# Mutations at the interface of a nanobody and a Micrococcaceae nucleotidyltransferase domain

The target was a nucleotidyltransferase domain-containing protein from Micrococcaceae, possibly a single domain of it: MIQAAKGTDLFIEFLSQRIGLWPLSPLQVTLFGSAARGDMGNRSDIDLLFIIPDGASDDLYERIADLAVEAYGLTGNDVRPMTYEAAEVHVAPIFDSITSEGIHVYGDEGWLRRRLAGKTAA

The starting binder was a nanobody (VHH) of 115 residues: QVQLQESGGGLVQAGGSLRLSCAVSGITVSDYDVYWYRQAPGKQRELVAIIKSNGGTYYADSAKGRFTISRDNTKNTVYLQMDNLKPEDTAVYYCNAQDPPDNYWGQGTQVTVSS

In silico complex, binder last:
């Protein structure tokens, strides 16, 4: 097992366990971009998609931002949360990349794929 | 070439007001969610406010009731109106525009609140 894959697995467990303590849960959280492709270099940014319920409270947005700061402290890499309320999700090229290459972190692993197919409202 | 340029910072006495601007070029700002963050010396960067592309706004607890985020689409600019400023608001303020895969940062503007 290569070291980059092991480090990624530990990071995903850290994120998942931290998010699991939140009073309100995201619908889906997915690691994407170069980190998901295994291109994690010393200065690579870490991209995290957060899909959250519509009308999410200020608290949830603040927790996502705080998690990104905490994860930077752990990894030394900038962590870039990209946050979408469920109704904001639409067909776009980035979501094709995320569904094909993304690594599941938390929540409903199939939510994004079903939404893009037009079958799921939540 | 996308650029986010913060301005409007400076020295202000406690109780005063400042209006920060994030002037955006190279993209249409209303297509993006725009965040204001701040970072004081020796502290972690923290969220201040968000304006979503759809116009929805969210505020950190430290900002509620004192700060207002807004957007002027004709000037392609996002603002942070900061009222009743306190010494603990002293920080570098950054704007950030997000629409995956795009994630753009400004260089920041210093706000210093004196007693």
């Amino acid at each position: 097992m290569i070291q980059a894959a092991k480090g990624t697995d530990l990071f995903i467990e850290f994120l998942s366990q931290r998010i699991g303590l939140w009073p309100l849960s995201p619908l889906q959280v997915t690691l994407f971009g170069s980190a998901a492709r295994g291109d994690m270099g010393n200065r690579s940014d870490i991209d995290l998609l957060f899909i959250i319920p519509d009308g999410a409270s200020d608290d949830l947005y603040e927790r996502i931002a705080d998690l990104a700061v905490e994860a930077y402290g752990l990894t030394g890499n900038d962590v870039r949360p990209m946050t979408y309320e469920a109704a904001e999700v639409h067909v776009a090229p980035i979501f094709d990349s995320i569904t094909s290459e993304g690594i599941h972190v938390y929540g409903d692993e199939g939510w994004l794929r079903r939404r893009l197919a037009g079958k799921t409202a939540a | 070439q996308v650029q986010l340029q913060e301005s409007g910072g400076g020295l202000v006495q406690a109780g005063g007001s400042l209006r920060l601007s994030c002037a955006v070029s190279g993209i249409t700002v209303s297509d993006y969610d725009v965040y204001w963050y701040r970072q004081a010396p020796g502290k972690q960067r923290e969220l201040v406010a968000i304006i979503k592309s759809n116009g929805g706004t969210y505020y950190a607890d430290s900002a509620k009731g004192r700060f207002t985020i807004s957007r002027d689409n004709t000037k392609n600019t996002v603002y942070l109106q900061m009222d009743n400023l306190k010494p603990e608001d002293t920080a570098v303020y950054y704007c950030n525009a997000q629409d995956p895969p795009d994630n753009y940062w400004g260089q920041g503007t210093q706000v210093t609140v004196s007693s």

The site combined a target helix, bearing D58, Y61, E62, A65 and V69, with a strand running from V79 to E85 and the nearby E88 and I94. The nanobody's framework lay against the helix, its CDR3 met the strand and I94, and its CDR2 bridged helix and strand. Residues are numbered sequentially along each chain, without an antibody numbering scheme.

All structures were computed, and every effect on binding was inferred from a model's assessment of the interface rather than measured. Each round applied mutations to the best design so far, called the baseline.

## CDR2 and the end of CDR3

Round 1 introduced K52R and T57R in CDR2, and predicted binding was greatly reduced. Binder K52 had packed against and hydrogen-bonded to target Y61, bonded to the backbone of target T83, and formed a salt bridge with target E88. Binder T57 had only grazed target D58. The variant could not be placed reliably. Arginine preserves the charge, so its larger head may have fitted poorly at position 52, although T57R could also have been responsible.

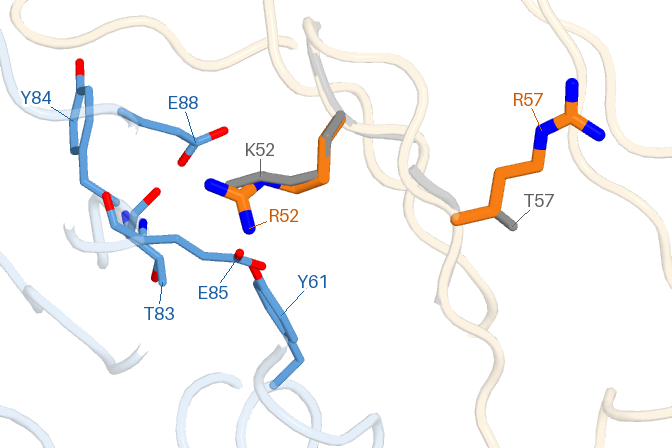
K52R and T57R laid onto the baseline pose, with old side chains in gray, new ones in orange, and target Y61, T83, E85 and E88 in blue. Here and below, any dashes link polar atoms that lie close in one sampled model; the discussion ignores those that don't recur across predictions.

Y58F and Y59Q, the CDR2 mutations of round 2, sharply reduced predicted binding. Binder Y58 had rested on target D58 and Y61 and hydrogen-bonded to target E85, whereas binder Y59 had scarcely reached the target. No dependable pose emerged. Phenylalanine lacks the hydroxyl needed for that bond, a plausible cause that could not be separated from Y59Q.

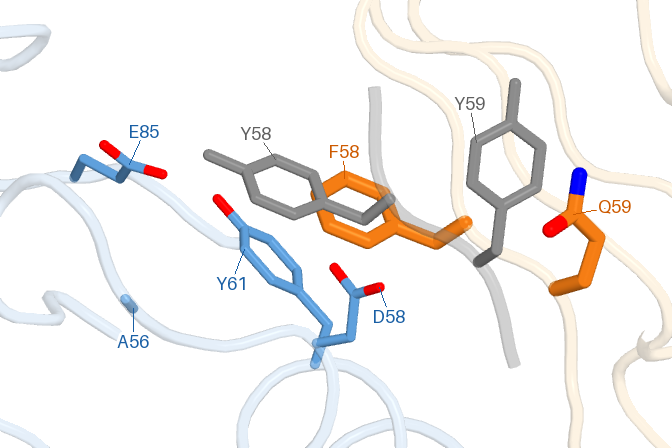
Y58F and Y59Q beside target A56, D58, Y61 and E85.

Round 3 combined G56K in CDR2 with N103M in CDR3, and predicted binding improved. Neither glycine nor lysine at position 56 held a steady contact. Binder N103 had brushed target R80 and M82, and the methionine brushed target P81 and M82. Elsewhere, the backbone of binder Y59 gained a hydrogen bond to target D58. These small changes did not clearly explain the gain, but both mutations entered the baseline.

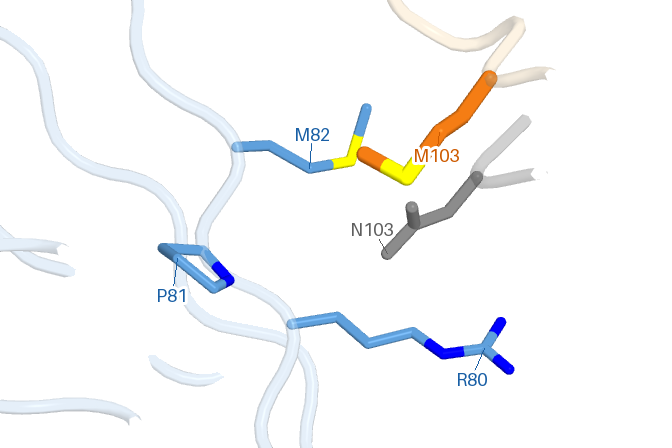
N103M beside target R80, P81 and M82.

With Y58N in CDR2 and P100S in CDR3, round 4 greatly reduced predicted binding. Binder Y58 had packed on target S57, D58 and Y61 while bonding to E85, and binder P100 had lain against target M82 and Y84. Small polar residues thus replaced two packing rings at once, and the model found no convincing arrangement.

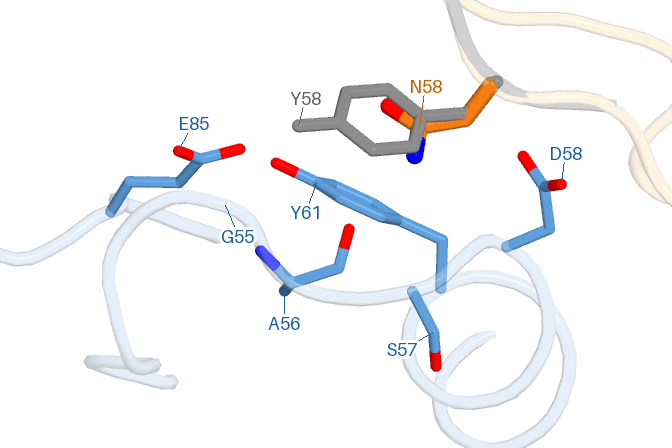
Y58N laid onto the baseline pose, near target S57, D58, Y61 and E85.

Round 5 tested Y58Q alone, and predicted binding was severely reduced. The tyrosine's contacts with target S57, D58, Y61 and E85 gave way to an uncertain pose. Because glutamine can still form hydrogen bonds, polarity alone appeared insufficient here, and a flat ring against target Y61 probably mattered.

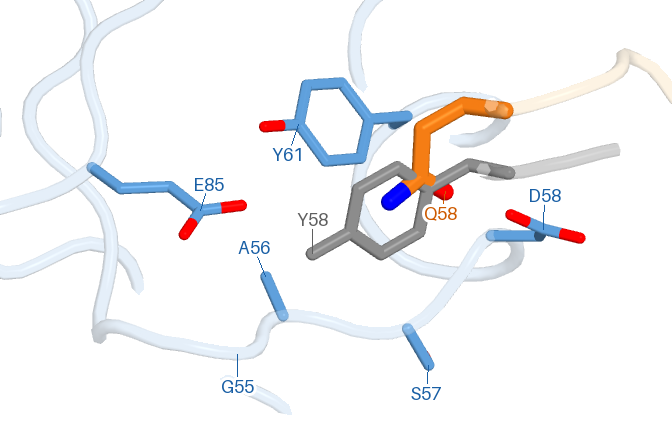
Y58Q with target S57, D58, Y61 and E85.

## CDR1 and CDR2 around target Y61

The CDR1 mutation Y35S, in round 6, left predicted binding essentially unchanged. The tyrosine had made only glancing contact with target Y61 and T83, and the serine made none that persisted. The large ring therefore seemed dispensable in this design, but the mutation offered no advantage and was not kept.

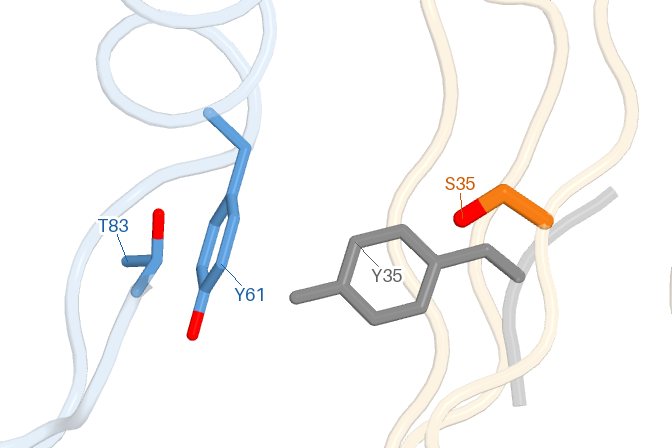
Y35S near target Y61 and T83.

In round 7, I50M in CDR2 greatly reduced predicted binding. Binder I50 had packed against target Y61, and with methionine the complex lacked a reliable pose. Both side chains are hydrophobic, which suggested that shape mattered: a compact, branched isoleucine may support the target's ring better than a longer, flexible chain.

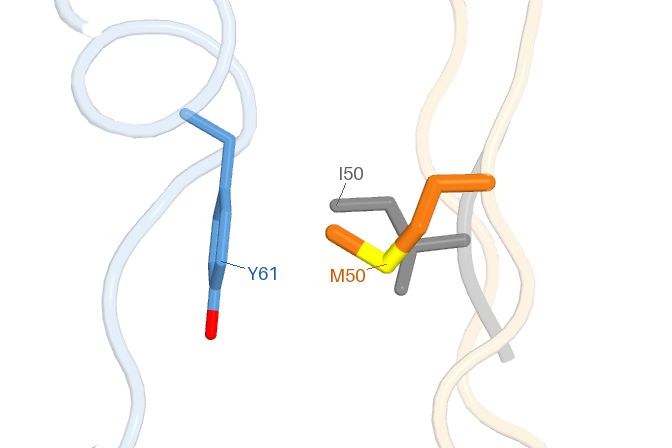
I50M next to target Y61.

Round 8 paired Y58R with Y59N, and predicted binding was reduced. The arginine still packed on target D58 and Y61, replaced the hydrogen bond to target E85 with a salt bridge, and bonded to the backbone of target A56. Binder N59 retained the backbone bond to target D58, while binder P100 gained packing on target I94. Such favorable-looking contacts did not explain the decline, although two aromatic rings had been removed.

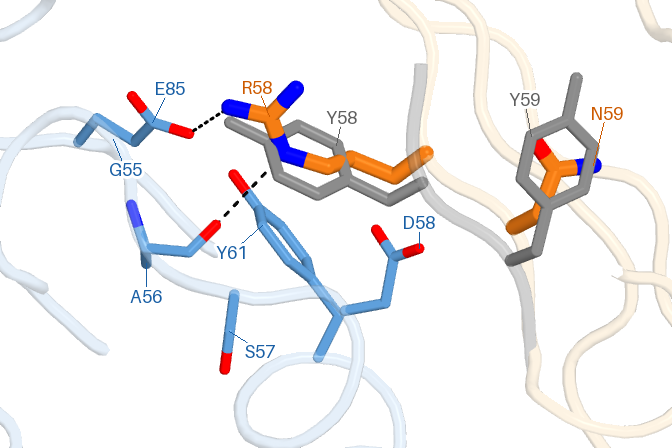
Y58R and Y59N among target A56, D58, Y61 and E85.

After D33E in CDR1 and K52L in CDR2, made in round 9, predicted binding was greatly reduced. Both original residues had lain near target E88, the aspartate as a like charge and the lysine as a salt-bridge partner that also bonded to target Y61. The variant had no well-defined pose. Removing the positive charge while lengthening the acid may have left repulsion uncompensated.

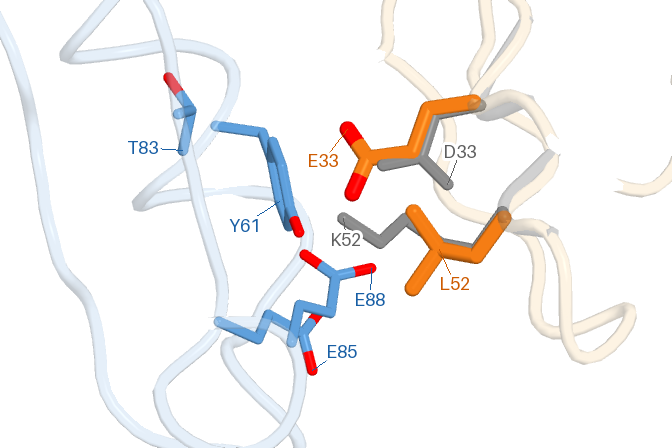
K52L and D33E laid onto the baseline pose, with target Y61, T83, E85 and E88.

Round 10 brought I50D and K56Y into CDR2, sharply reducing predicted binding. Binder I50 had leaned on target Y61, whereas binder K56 had lacked a stable partner. The model could not settle the variant on the target. Burying a carboxylate against an aromatic ring seemed the likelier cost, although it was not tested alone.

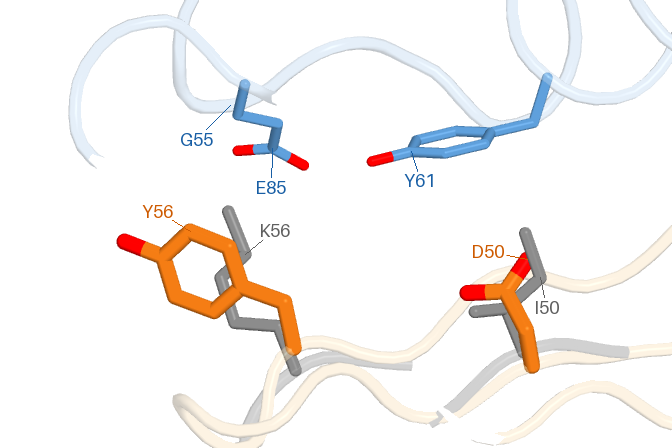
I50D and K56Y laid onto the baseline pose, with target G55, Y61 and E85.

D33Q and Y59S followed in round 11, and predicted binding was strongly reduced. Binder D33 had sat close to the like charge of target E88, and binder Y59 had bonded to target D58 through its backbone. Neutralizing the acid might have been expected to help, and serine can make the same backbone bond, so these contacts did not account for the loss of a reliable pose.

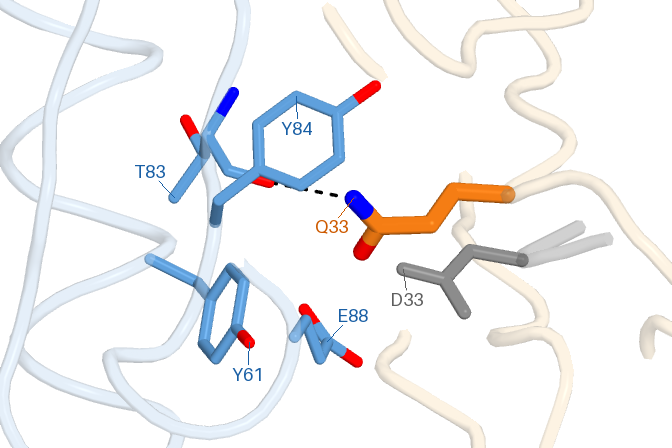
D33Q near target Y61, T83, Y84 and E88.

## The CDRs along the target helix and strand

Round 12 joined Y58H in CDR2 to Q98I in CDR3, and predicted binding was greatly improved. Histidine kept a ring against target Y61 and hydrogen-bonded to target D58, where tyrosine had bonded to E85. Binder Q98 had only skimmed target M82 and T83, whereas the isoleucine packed on target P81.

The pose also shifted. Binder K52 gained a hydrogen bond to the backbone of target T83, binder N54 bonded to target E88, and the previously unpaired binder K56 formed a salt bridge with target E85. Binder D33 no longer lay close to target E88, while binder K52 lost its bond to target Y61 and binder P100 its packing on target Y84. Better charge pairing and new hydrophobic contact may both have contributed, but neither mutation could be credited separately. Both were carried forward.

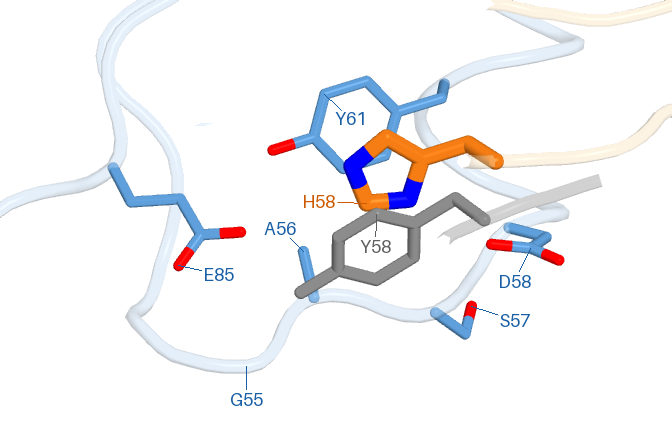
Y58H with target S57, D58, Y61 and E85.

In round 13, Y35G and Y59F greatly reduced predicted binding. Glycine gave up the faint contacts of binder Y35 with target A65 and P81, and phenylalanine preserved the backbone bond to target D58. So little change at the interface left the result unexplained. Since serine had been tolerated at position 35 in an earlier baseline, glycine may have loosened the nanobody's backbone, though Y59F could not be excluded.

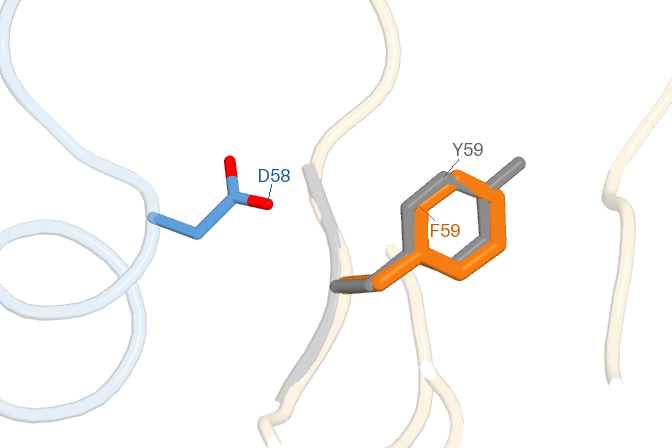
Y59F beside target D58.

The single CDR3 mutation P101F, in round 14, greatly improved predicted binding and became part of the baseline. Phenylalanine retained the proline's backbone hydrogen bond to target R80 and added packing on target I94. Binder I98 gained contact with target M82, while binder P100 left target F32, packed on target I94 and formed its own backbone bond to target R80. The larger ring probably covered this hydrophobic patch more fully, and removing a proline may have helped the loop settle against the strand.

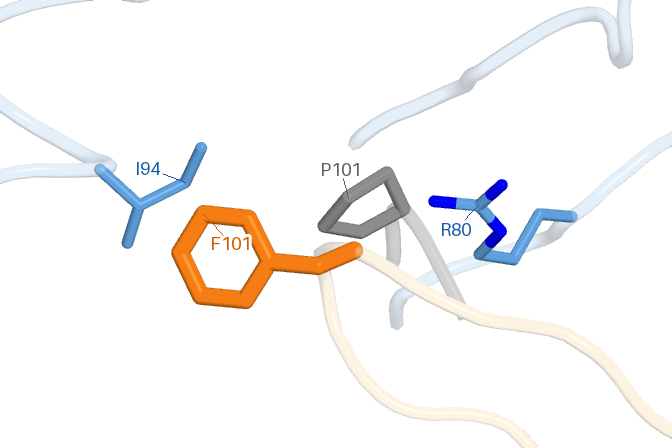
P101F with target R80 and I94.

Round 15 introduced H58R in CDR2 and D99P in CDR3, and predicted binding was much reduced. Where histidine had bonded to target D58 and packed on Y61, arginine packed on both, formed salt bridges with target D58 and E85, and bonded to the backbone of target A56. Position 99 remained marginal to the interface. However, binder Y37 lost its packing on target A65 and V69, binder K52 lost its bond to target T83, and binder D61 approached the like charge of target E62. These wider losses apparently outweighed the new salt bridges.

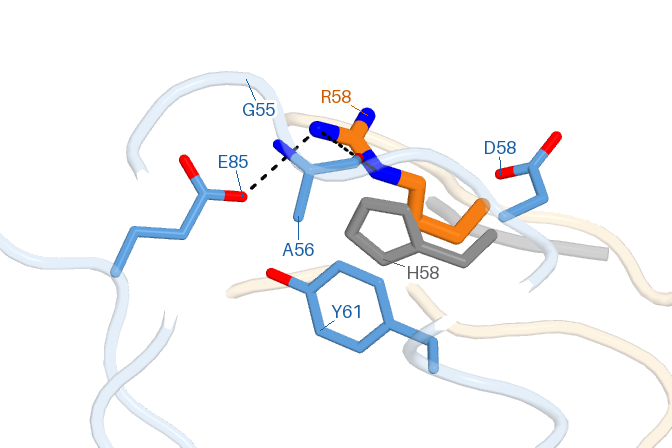
H58R among target A56, D58, Y61 and E85.

K52E reversed a CDR2 charge in round 16 and reduced predicted binding. The lysine's hydrogen bond to the backbone of target T83 disappeared, and the glutamate lay near target E88, where repulsion was likely. Binder L47 gained a backbone bond to target D66, while binder M103 lost contact with target D45. The result was consistent with a preference for a positive hydrogen-bond donor beside this acidic patch.

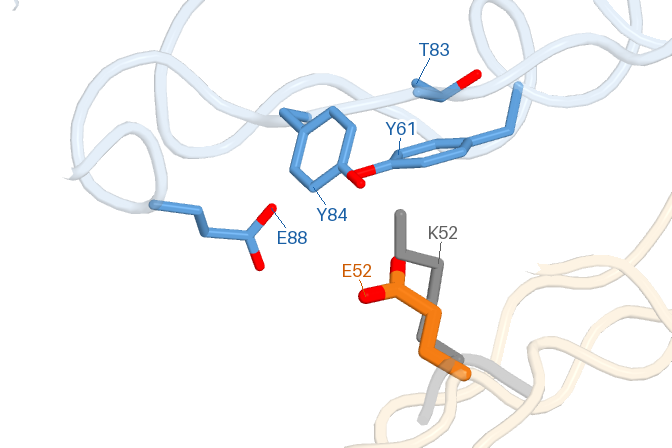
K52E near target Y61, T83, Y84 and E88.

When Y35K and T57V were combined in round 17, predicted binding was reduced. Lysine kept only the light touch on target P81, losing those on A65 and T83, and valine grazed target D58 as threonine had. Binder K52 gained packing on target Y61, but binder Y37 parted from target V69, binder M103 parted from target D45 and V79, and binder D61 neared target E62. The cost therefore seemed indirect and could not be assigned to either mutation.

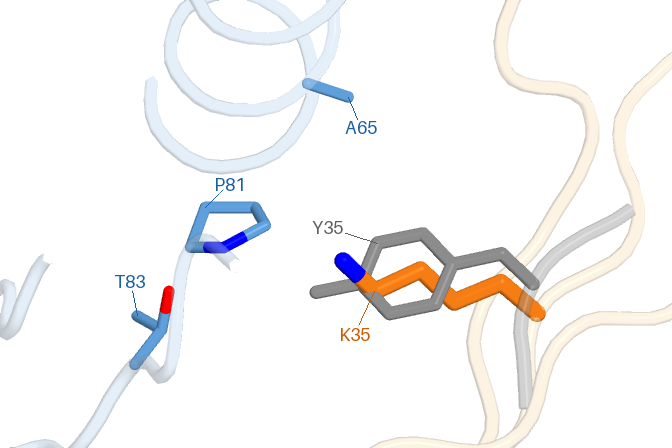
Y35K with target A65, P81 and T83.

Round 18 tested I98F in CDR3, and predicted binding stayed about the same. Phenylalanine packed on target R80, P81 and M82, just as isoleucine had. Binder Y35 replaced binder Y37 against target A65, and binder M103 lost its packing on target V79. The strand seemed to accept either hydrophobic shape without rewarding extra bulk, and isoleucine was retained.

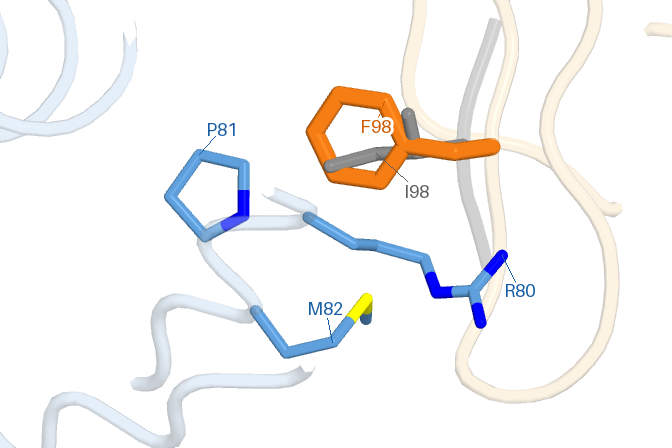
I98F beside target R80, P81 and M82.

## The interface as a whole

The best design came from round 14 and carried G56K, Y58H, Q98I, P101F and N103M. Its interface was modelled with confidence, and its predicted binding was greatly improved over the start.

Its sequence was: QVQLQESGGGLVQAGGSLRLSCAVSGITVSDYDVYWYRQAPGKQRELVAIIKSNGKTHYADSAKGRFTISRDNTKNTVYLQMDNLKPEDTAVYYCNAIDPFDMYWGQGTQVTVSS

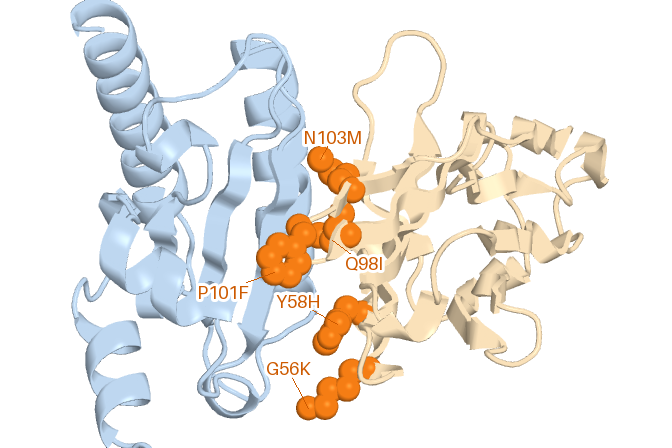
The final complex, with the target in pale blue, the binder in pale orange, and side chains that differ from the start as orange spheres.

Along the target strand, the predictions favored a hydrophobic CDR3 with its backbone available to target R80. Isoleucine or phenylalanine at binder position 98 covered target R80 to M82, binder P100 and F101 met target I94, and binder M103 packed on target D45 and D78 to R80. Of the retained mutations, only P101F was shown to improve predicted binding by itself.

Against the helix, the predictions favored a branched isoleucine at binder position 50 and a ring capable of hydrogen bonding at position 58, both resting on target Y61. Framework residues Y37, Q44, L47, A60, D61 and K64 completed this face but were never varied. Beside it, the favored design offered hydrogen-bond donors and positive charge, with binder K52, N54 and K56 meeting the target's T83 backbone, E88 and E85, respectively.

The predictions argued most directly against glutamate at binder position 52, methionine at 50 and glutamine at 58. Arginine at 58 and every replacement of binder D33 or Y59 also fared poorly, though only in combination with other mutations. Overall, they favored close packing on target Y61 and I94 together with polar partners for the acidic patch, and did not reward extra salt bridges that came at the expense of the surrounding fit.